User: The target is a fibronectin type III domain-containing protein from Pseudarthrobacter sp. NBSH8.

Target sequence: MRVCQGPRGAVVKVQGKSLLASWTAPASDGGFPVTDYLIGTSTDGVNWRTFGDGVSTAPNTKITGLLGKTEYLVRIAAVSEPGTGAWLTTTATTK

Starting antibody Fv, numbered sequentially along each chain: VH: QVQLVQSGAEVKKPGSSVKVSCKASGGTFSKYSISWVRQAPGQGLEWMGGIIIILDITNYAQKFQGRVTITADESTSTAYMELSSLRSEDTAVYYCARNSSPSLLSYLDVWGQGTTVTVSS VL: QSVLTQPPSVSEAPRQRVTISCSGSSSNIGLFSVNWYQQLPGKAPKLLIYYNDERPSGVSDRFSGSKSGTSASLAISGLQSEDEADYYCAAYDLSLKARVFGGGTQLTVL

Structure prediction before any mutation:
């Protein structure tokens, strides 16, 4: 069973304590359509909070509930019927 | 204005534990993380782990996993590092350092004076 | 042993300029900012440079930092005897999930 490749080209724009993330869909879905994206944040690279924005295939989200003036890792994966695909990880700092 | 003051030097036997304190003054303790870094004699700096105070989350470098415990007490603005099962190789100066934000991704902006721990065999 | 590679020592005459290199990888310097520390003999480390090239208040503009790709550099101009110290680069490493340091560079001012 093949999962999706990772999303591509993530851009994170800082909006105060929020992060506006956008990305490009994976180059390959592994033969199954993308049905959702999972978004996670971390301040230590080990403990990840999954950001719940509902089921959506939109390649963007506004990440809220973050601390101000704080460095975050942001990771994004596409989801299809076989499961969660590869993560694209980037970093951003809130205001 | 921010200062980190550490507990005094310790001499320990192999197999024992040491607990070093790090008291912060001059700032808001919970706005930051505290990291612990050690330096063996004549050697470089080695990050051991840290605590994100506001979230009460700890993370440890793989080398120290299972032997180190990092805690914090907000009421006294004090962080602690306990290293167990001491060996002669643990002889070092142990520093606490403040991360510039609650994130352990952030750089270390203020350092304590260091605590010498000697493990005699 | 050290994740970031620095020369073990550098030396230069007073009032001259020296650079200290720091070589890393895509999992650290390639993704995260570099900070530098000065450690005077017998003292705790002191933050010298953060966010690749920023100086904290109280740090002389004789110190400057830069980053290119997976490498970073600290430059010290107008060398003074008080600059004799060990210098460490540092960055977060995504693969190790830890802050990593260079092995340190001992600066001698002759």
């Amino acid at each position: 069973m093949r999962v999706c490749q990772g999303p591509r080209g993530a851009v994170v724009k800082v909006q105060g304590k929020s992060l506006l993330a956008s990305w490009t869909a994976p180059a390959s879905d592994g033969g199954f359509p993308v049905t959702d994206y999972l978004i996670g944040t971390s301040t230590d690279g080990v403990n990840w909070r999954t950001f719940g924005d509902g089921v959506s295939t939109a390649p963007n989200t506004k990440i809220t509930g973050l601390l101000g003036k704080t460095e975050y890792l942001v990771r994004i994966a596409a989801v299809s019927e076989p499961g969660t695909g590869a993560w694209l990880t980037t970093t951003a700092t809130t205001k | 204005q921010v200062q980190l003051v550490q507990s005094g030097a310790e001499v320990k036997k192999p197999g024992s534990s040491v607990k070093v304190s790090c008291k912060a003054s001059g700032g808001t303790f919970s706005k930051y993380s505290i990291s612990w870094v050690r330096q063996a004699p004549g050697q470089g700096l080695e990050w051991m782990g840290g605590i994100i105070i506001i979230l009460d989350i700890t993370n440890y470098a793989q080398k120290f996993q299972g032997r180190v415990t990092i805690t914090a007490d907000e009421s006294t603005s004090t962080a602690y590092m306990e290293l167990s099962s001491l060996r002669s190789e643990d002889t070092a100066v142990y520093y606490c350092a403040r991360n510039s934000s609650p994130s352990l991704l952030s750089y270390l902006d203020v350092w304590g004076q260091g605590t010498t721990v000697t493990v005699s065999s | 042993q050290s994740v970031l590679t620095q020369p073990p020592s550098v030396s230069e005459a007073p009032r001259q300029r020296v650079t200290i290199s720091c070589s890393g990888s895509s999992s650290n310097i390639g993704l995260f900012s570099v900070n530098w520390y000065q450690q005077l003999p017998g003292k705790a480390p002191k933050l010298l440079i953060y966010y690749n090239d920023e100086r904290p208040s109280g740090v002389s503009d004789r110190f400057s930092g830069s980053k290119s790709g997976t490498s970073a550099s600290l430059a010290i101009s107008g060398l003074q005897s008080e600059d004799e110290a060990d210098y460490y680069c540092a960055a977060y490493d995504l693969s190790l999930k830890a802050r990593v340091f260079g092995g340190g560079t001992q600066l001698t001012v002759l």

Reply: Every structure and effect on binding here is a computed prediction, not a measurement.

User: What does heavy Ser101→His do?

Reply: This CDR-H3 serine hydrogen-bonds to target Glu71. With histidine, the model finds binding much less likely and cannot place the antibody reliably. The ring may be too large here. The starting design remains the parent.

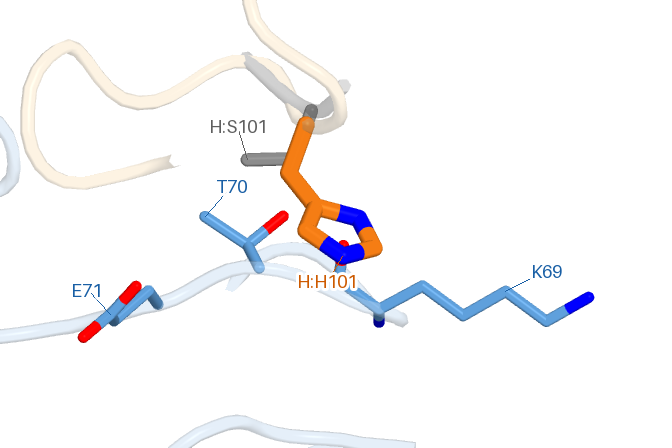
Heavy Ser101→His, with the old side chain gray, the new one orange, and target Lys69, Thr70 and Glu71 blue. Only one of the repeated predictions is pictured each time, with dashes for its possible hydrogen bonds; the text counts only contacts that most of the models share.

User: What about heavy Ser106→His + light Tyr51→Arg?

Reply: Ser106 in CDR-H3 only grazes target Glu71, while Tyr51 in CDR-L2 hydrogen-bonds to it. This candidate is more likely to bind, by the model, and becomes the parent.

Heavy His106 rests against target Glu71 and hydrogen-bonds to its backbone, while light Arg51 has no lasting contact. Light Leu31 and Tyr92 gain packing against target Thr90 and Asp44 respectively. Heavy Ile54 leaves target Leu67, and heavy Asn59 loses its hold on target Asp44. The histidine's reach may help, but neither change is tested alone.

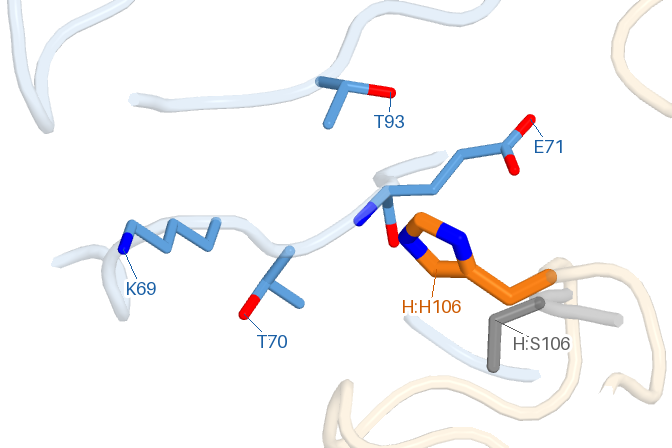
Heavy Ser106→His near target Lys69, Thr70 and Glu71.

User: And heavy Pro102→Ser?

Reply: This CDR-H3 proline lies against target Leu67 and Thr70. Predicted binding becomes far less likely, and no dependable pose emerges. Serine probably gives up both nonpolar contact and loop stiffness.

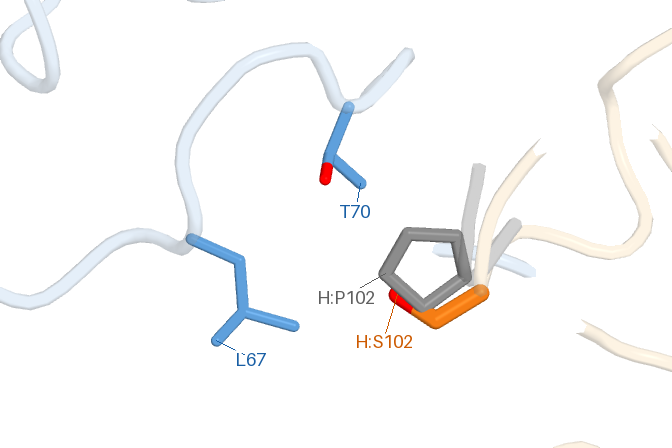
Heavy Pro102→Ser beside target Leu67 and Thr70.

User: How does heavy Ser103→Thr + light Arg51→Tyr fare?

Reply: Ser103 in CDR-H3 nestles against target Thr43 and Glu71, hydrogen-bonding to both backbones; light Arg51 has no stable partner. The model rates the pair much less likely to bind and leaves the pose uncertain. Threonine's extra methyl could crowd a snug site, though its effect cannot be separated from the reversion's.

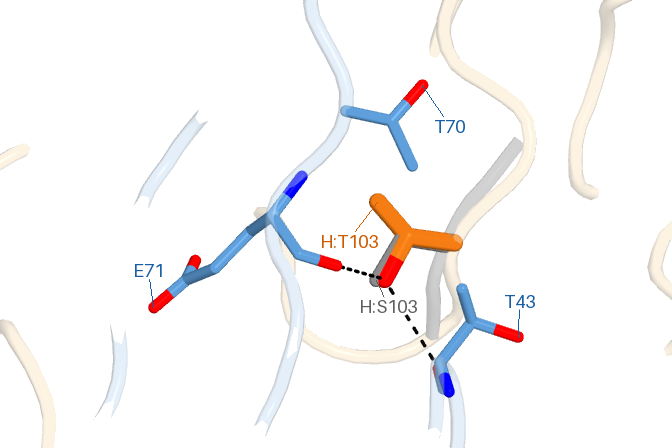
Heavy Ser103→Thr among target Thr43, Thr70 and Glu71.

User: What happens with heavy Leu105→Phe?

Reply: In the parent, this CDR-H3 leucine spans target Thr43, Asp44, Glu71, Tyr72 and Leu73. The candidate is less likely to bind, by the model. Phenylalanine keeps those contacts and adds target Ser42 and Gly45, but light Leu94 loses target Leu73 and light Lys97 loses target Gly45. The larger ring seems to displace its neighbours.

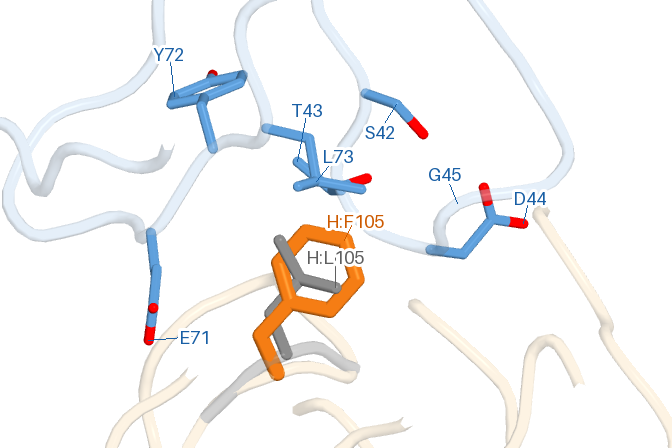
Heavy Leu105→Phe against target Ser42 to Gly45 and Glu71 to Leu73.

User: And heavy Ile52→Val + heavy Ser101→Thr?

Reply: Ile52 in CDR-H2 leans on target Thr43, and Ser101 now hydrogen-bonds to the backbone of target Lys69. Together the changes lower the predicted chance of binding. Both new residues merely brush those partners. Valine may be too short, or threonine's branch awkward; either could be responsible.

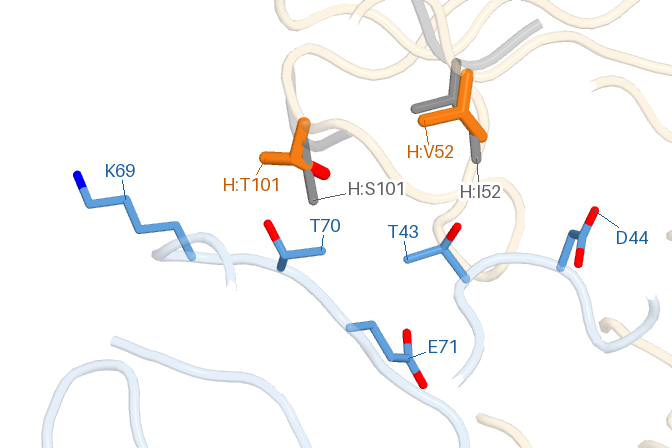
Heavy Ile52→Val + heavy Ser101→Thr near target Thr43, Lys69 and Glu71.

User: What about heavy Leu104→Lys?

Reply: This CDR-H3 leucine makes a backbone-to-backbone hydrogen bond with target Thr43 and touches target Asp44. Lysine leaves the antibody far less likely to bind in the model, with no settled pose. Despite the nearby acid, nonpolar packing may matter more than an opposite charge.

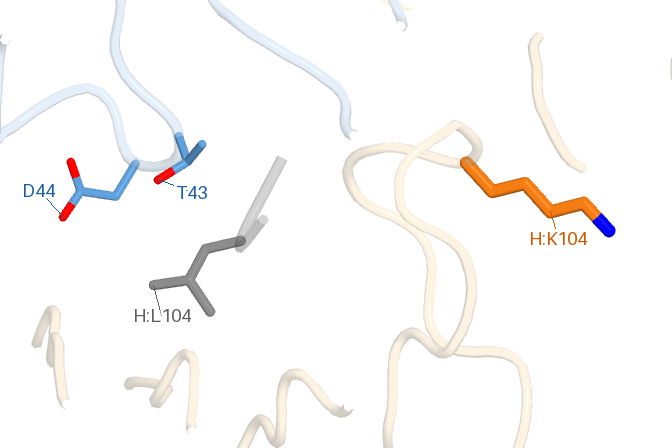
Heavy Leu104→Lys, overlaid on the parent's pose, beside target Thr43 and Asp44.

User: What does heavy Leu105→Met do?

Reply: The leucine bridges the target's Thr43 loop and Glu71 strand. By the model, binding is much less likely. Methionine reaches the same residues, and only light Leu31's contact with target Thr90 disappears, so the contacts do not explain so large a drop.

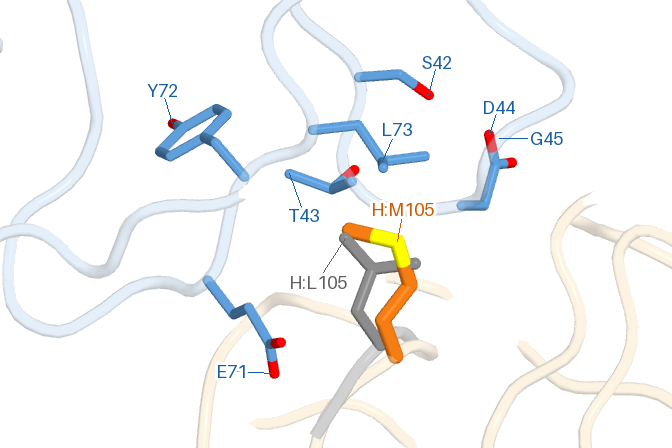
Heavy Leu105→Met near target Thr43, Asp44 and Glu71 to Leu73.

User: And heavy Leu105→Lys?

Reply: This replaces the same leucine, whose partners include target Asp44 and Glu71. The predicted likelihood of binding falls sharply, and the antibody has no reliable placement. Burying a charge probably costs more than those acids repay.

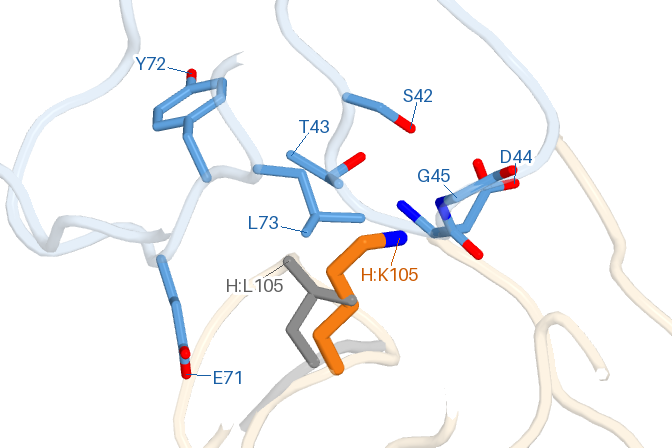
Heavy Leu105→Lys, overlaid on the parent's pose, near target Asp44, Glu71 and Leu73.

User: How about heavy Ile52→Lys?

Reply: The isoleucine rests on target Thr43. This candidate comes out far less likely to bind, and the model finds no convincing pose. A long, charged side chain may be a poor substitute for compact nonpolar packing.

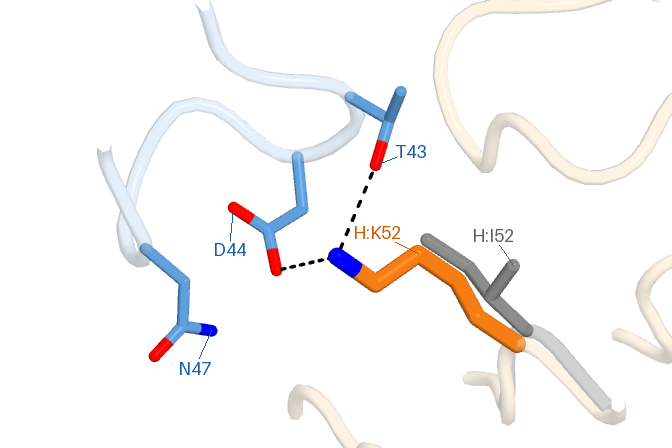
Heavy Ile52→Lys near target Thr43, Asp44 and Asn47.

User: What happens with heavy Asn59→Val?

Reply: In the parent, this CDR-H2 asparagine only skims target Asp44 and Val46. Valine makes binding more likely, by the model, and is carried forward. It packs against both, although heavy Ser103 loses its packing against target Glu71. A small nonpolar side chain plausibly fits this face of the loop better.

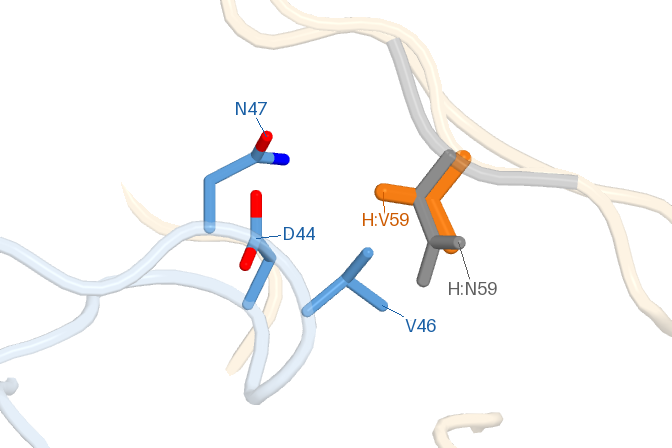
Heavy Asn59→Val beside target Asp44, Val46 and Asn47.

User: And light Tyr92→Lys?

Reply: This CDR-L3 tyrosine lies against target Asp44 and hydrogen-bonds to its backbone. The model judges the candidate less likely to bind. Lysine hardly reaches that aspartate, and heavy Ile57, light Leu94 and light Lys97 lose target Asn47, Leu73 and Gly45 respectively. The ring may brace this part of the interface.

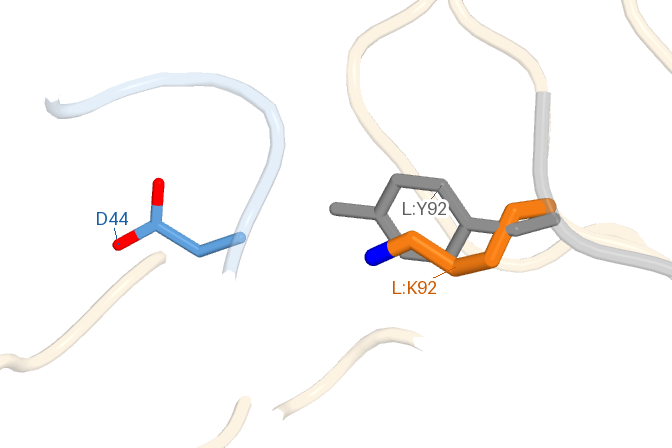
Light Tyr92→Lys beside target Asp44.

User: What about heavy Leu104→Asn + light Arg51→Tyr?

Reply: The leucine holds target Thr43 through its backbone and touches target Asp44, while the arginine has no regular contact. Binding is predicted to be much less likely, with no trustworthy pose. Losing nonpolar packing would fit the lysine result at heavy 104, but the reversion may also contribute.

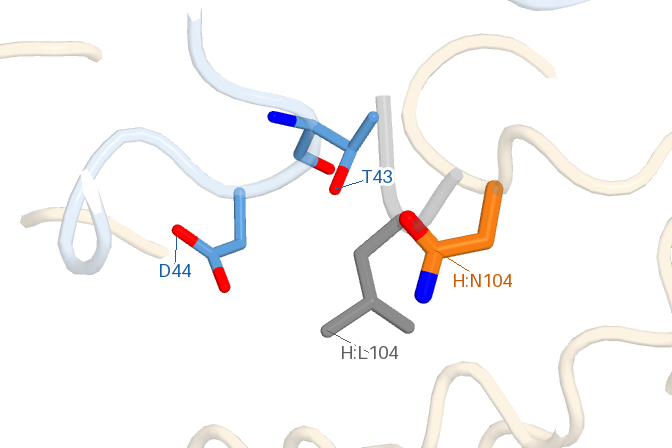
Heavy Leu104→Asn, overlaid on the parent's pose, beside target Thr43 and Asp44.

User: How does light Lys97→Gly fare?

Reply: This CDR-L3 lysine sits against target Gly45 and Val46. The modelled chance of binding rises, making this candidate the parent. Glycine only grazes target Asp44 and Val46, but heavy Ser101 and His106 gain hydrogen bonds to target Glu71, and heavy Ser103 packs against it again. Heavy Ile57, Val59 and Ser101 let go of target Asn47, Val46 and Lys69 respectively. Removing the long side chain may let CDR-H3 settle around the glutamate.

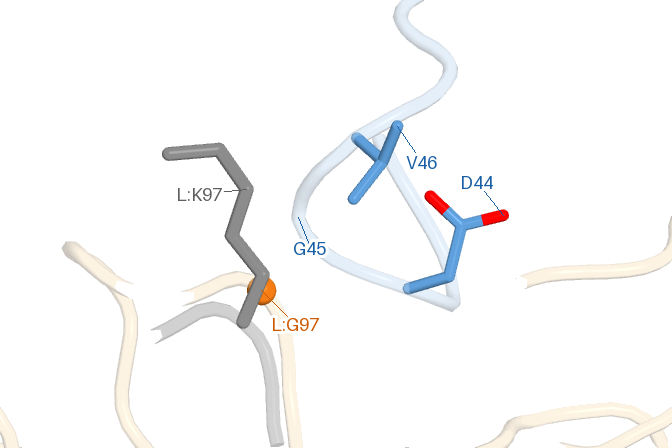
Light Lys97→Gly near target Asp44, Gly45 and Val46.

User: What does light Tyr92→Arg do?

Reply: The tyrosine still packs against target Asp44 and bonds to its backbone. With arginine, the antibody is less likely to bind, by the model. The hydrogen bond survives, but the packing goes. Heavy Ser101 and His106 trade their bonds to the target Glu71 side chain for backbone ones, and heavy Pro102 loses target Thr70. As with lysine, positive charge apparently cannot replace the ring.

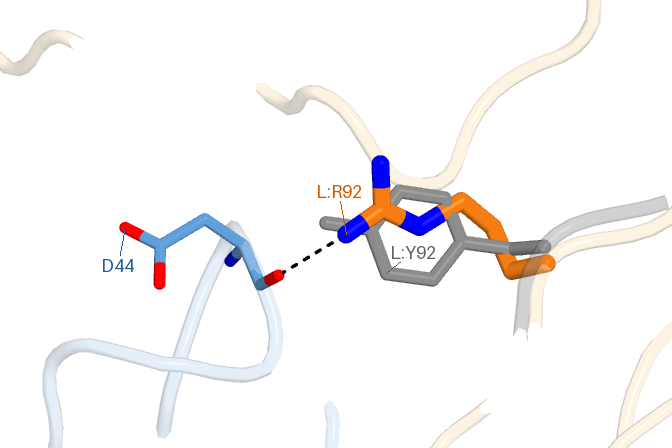
Light Tyr92→Arg beside target Asp44.

User: And heavy Ser103→Tyr?

Reply: The serine bonds to the backbones of target Thr43 and Glu71. The model makes this candidate far less likely to bind and cannot settle on a pose. Tyrosine is probably too bulky for that gap.

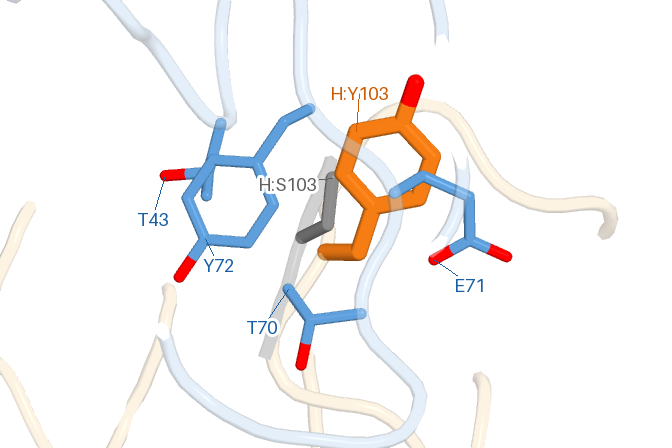
Heavy Ser103→Tyr, overlaid on the parent's pose, near target Thr43, Glu71 and Tyr72.

User: What about heavy Leu105→Asn?

Reply: The leucine still covers target Thr43, Asp44 and Glu71 to Leu73. Predicted binding becomes much less likely, without a clear pose. Asparagine is presumably too polar, and the phenylalanine and methionine results suggest that shape matters too.

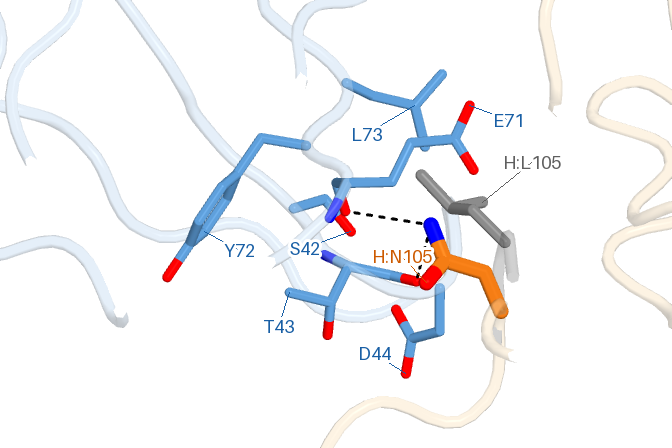
Heavy Leu105→Asn near target Thr43, Asp44 and Glu71 to Leu73.

User: Which design comes out best overall?

Reply: It carries heavy Asn59→Val + heavy Ser106→His + light Tyr51→Arg + light Lys97→Gly. By the model, it is far more likely to bind than the start, and its interface is predicted with confidence.

Final sequence: VH: QVQLVQSGAEVKKPGSSVKVSCKASGGTFSKYSISWVRQAPGQGLEWMGGIIIILDITVYAQKFQGRVTITADESTSTAYMELSSLRSEDTAVYYCARNSSPSLLHYLDVWGQGTTVTVSS VL: QSVLTQPPSVSEAPRQRVTISCSGSSSNIGLFSVNWYQQLPGKAPKLLIYRNDERPSGVSDRFSGSKSGTSASLAISGLQSEDEADYYCAAYDLSLGARVFGGGTQLTVL

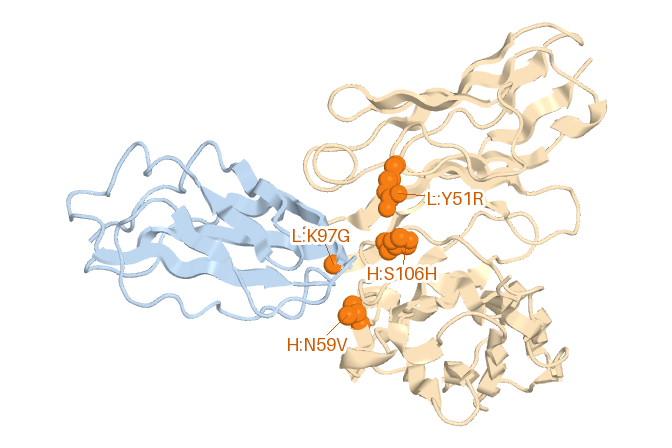
The final complex, with the target pale blue, the antibody pale orange and the changed side chains as orange spheres.

User: What does this target want from a binder?

Reply: The predictions favor a CDR-H3 that bridges the target's Thr43–Asp44 loop and Thr70–Leu73 strand. On the heavy chain, that means small hydrogen-bonding serines at 101 and 103, proline at 102, and leucines at 104 and 105. Heavy His106 adds a hold on target Glu71, though its benefit is seen only together with light Arg51.

Around that core, they favor nonpolar heavy Ile52 and Val59 against the target loop, aromatic light Tyr92 against target Asp44, and glycine over lysine at light 97. Light Leu31, Phe32 and Leu94 cover target Leu73 and Thr89 to Thr91, but no candidate varies them.

They disfavor enlarging the two serines, altering the shape or polarity of heavy Leu105, and swapping the packing residues at heavy 52, 104 and 105 or light 92 for positive charges, even with target acids nearby.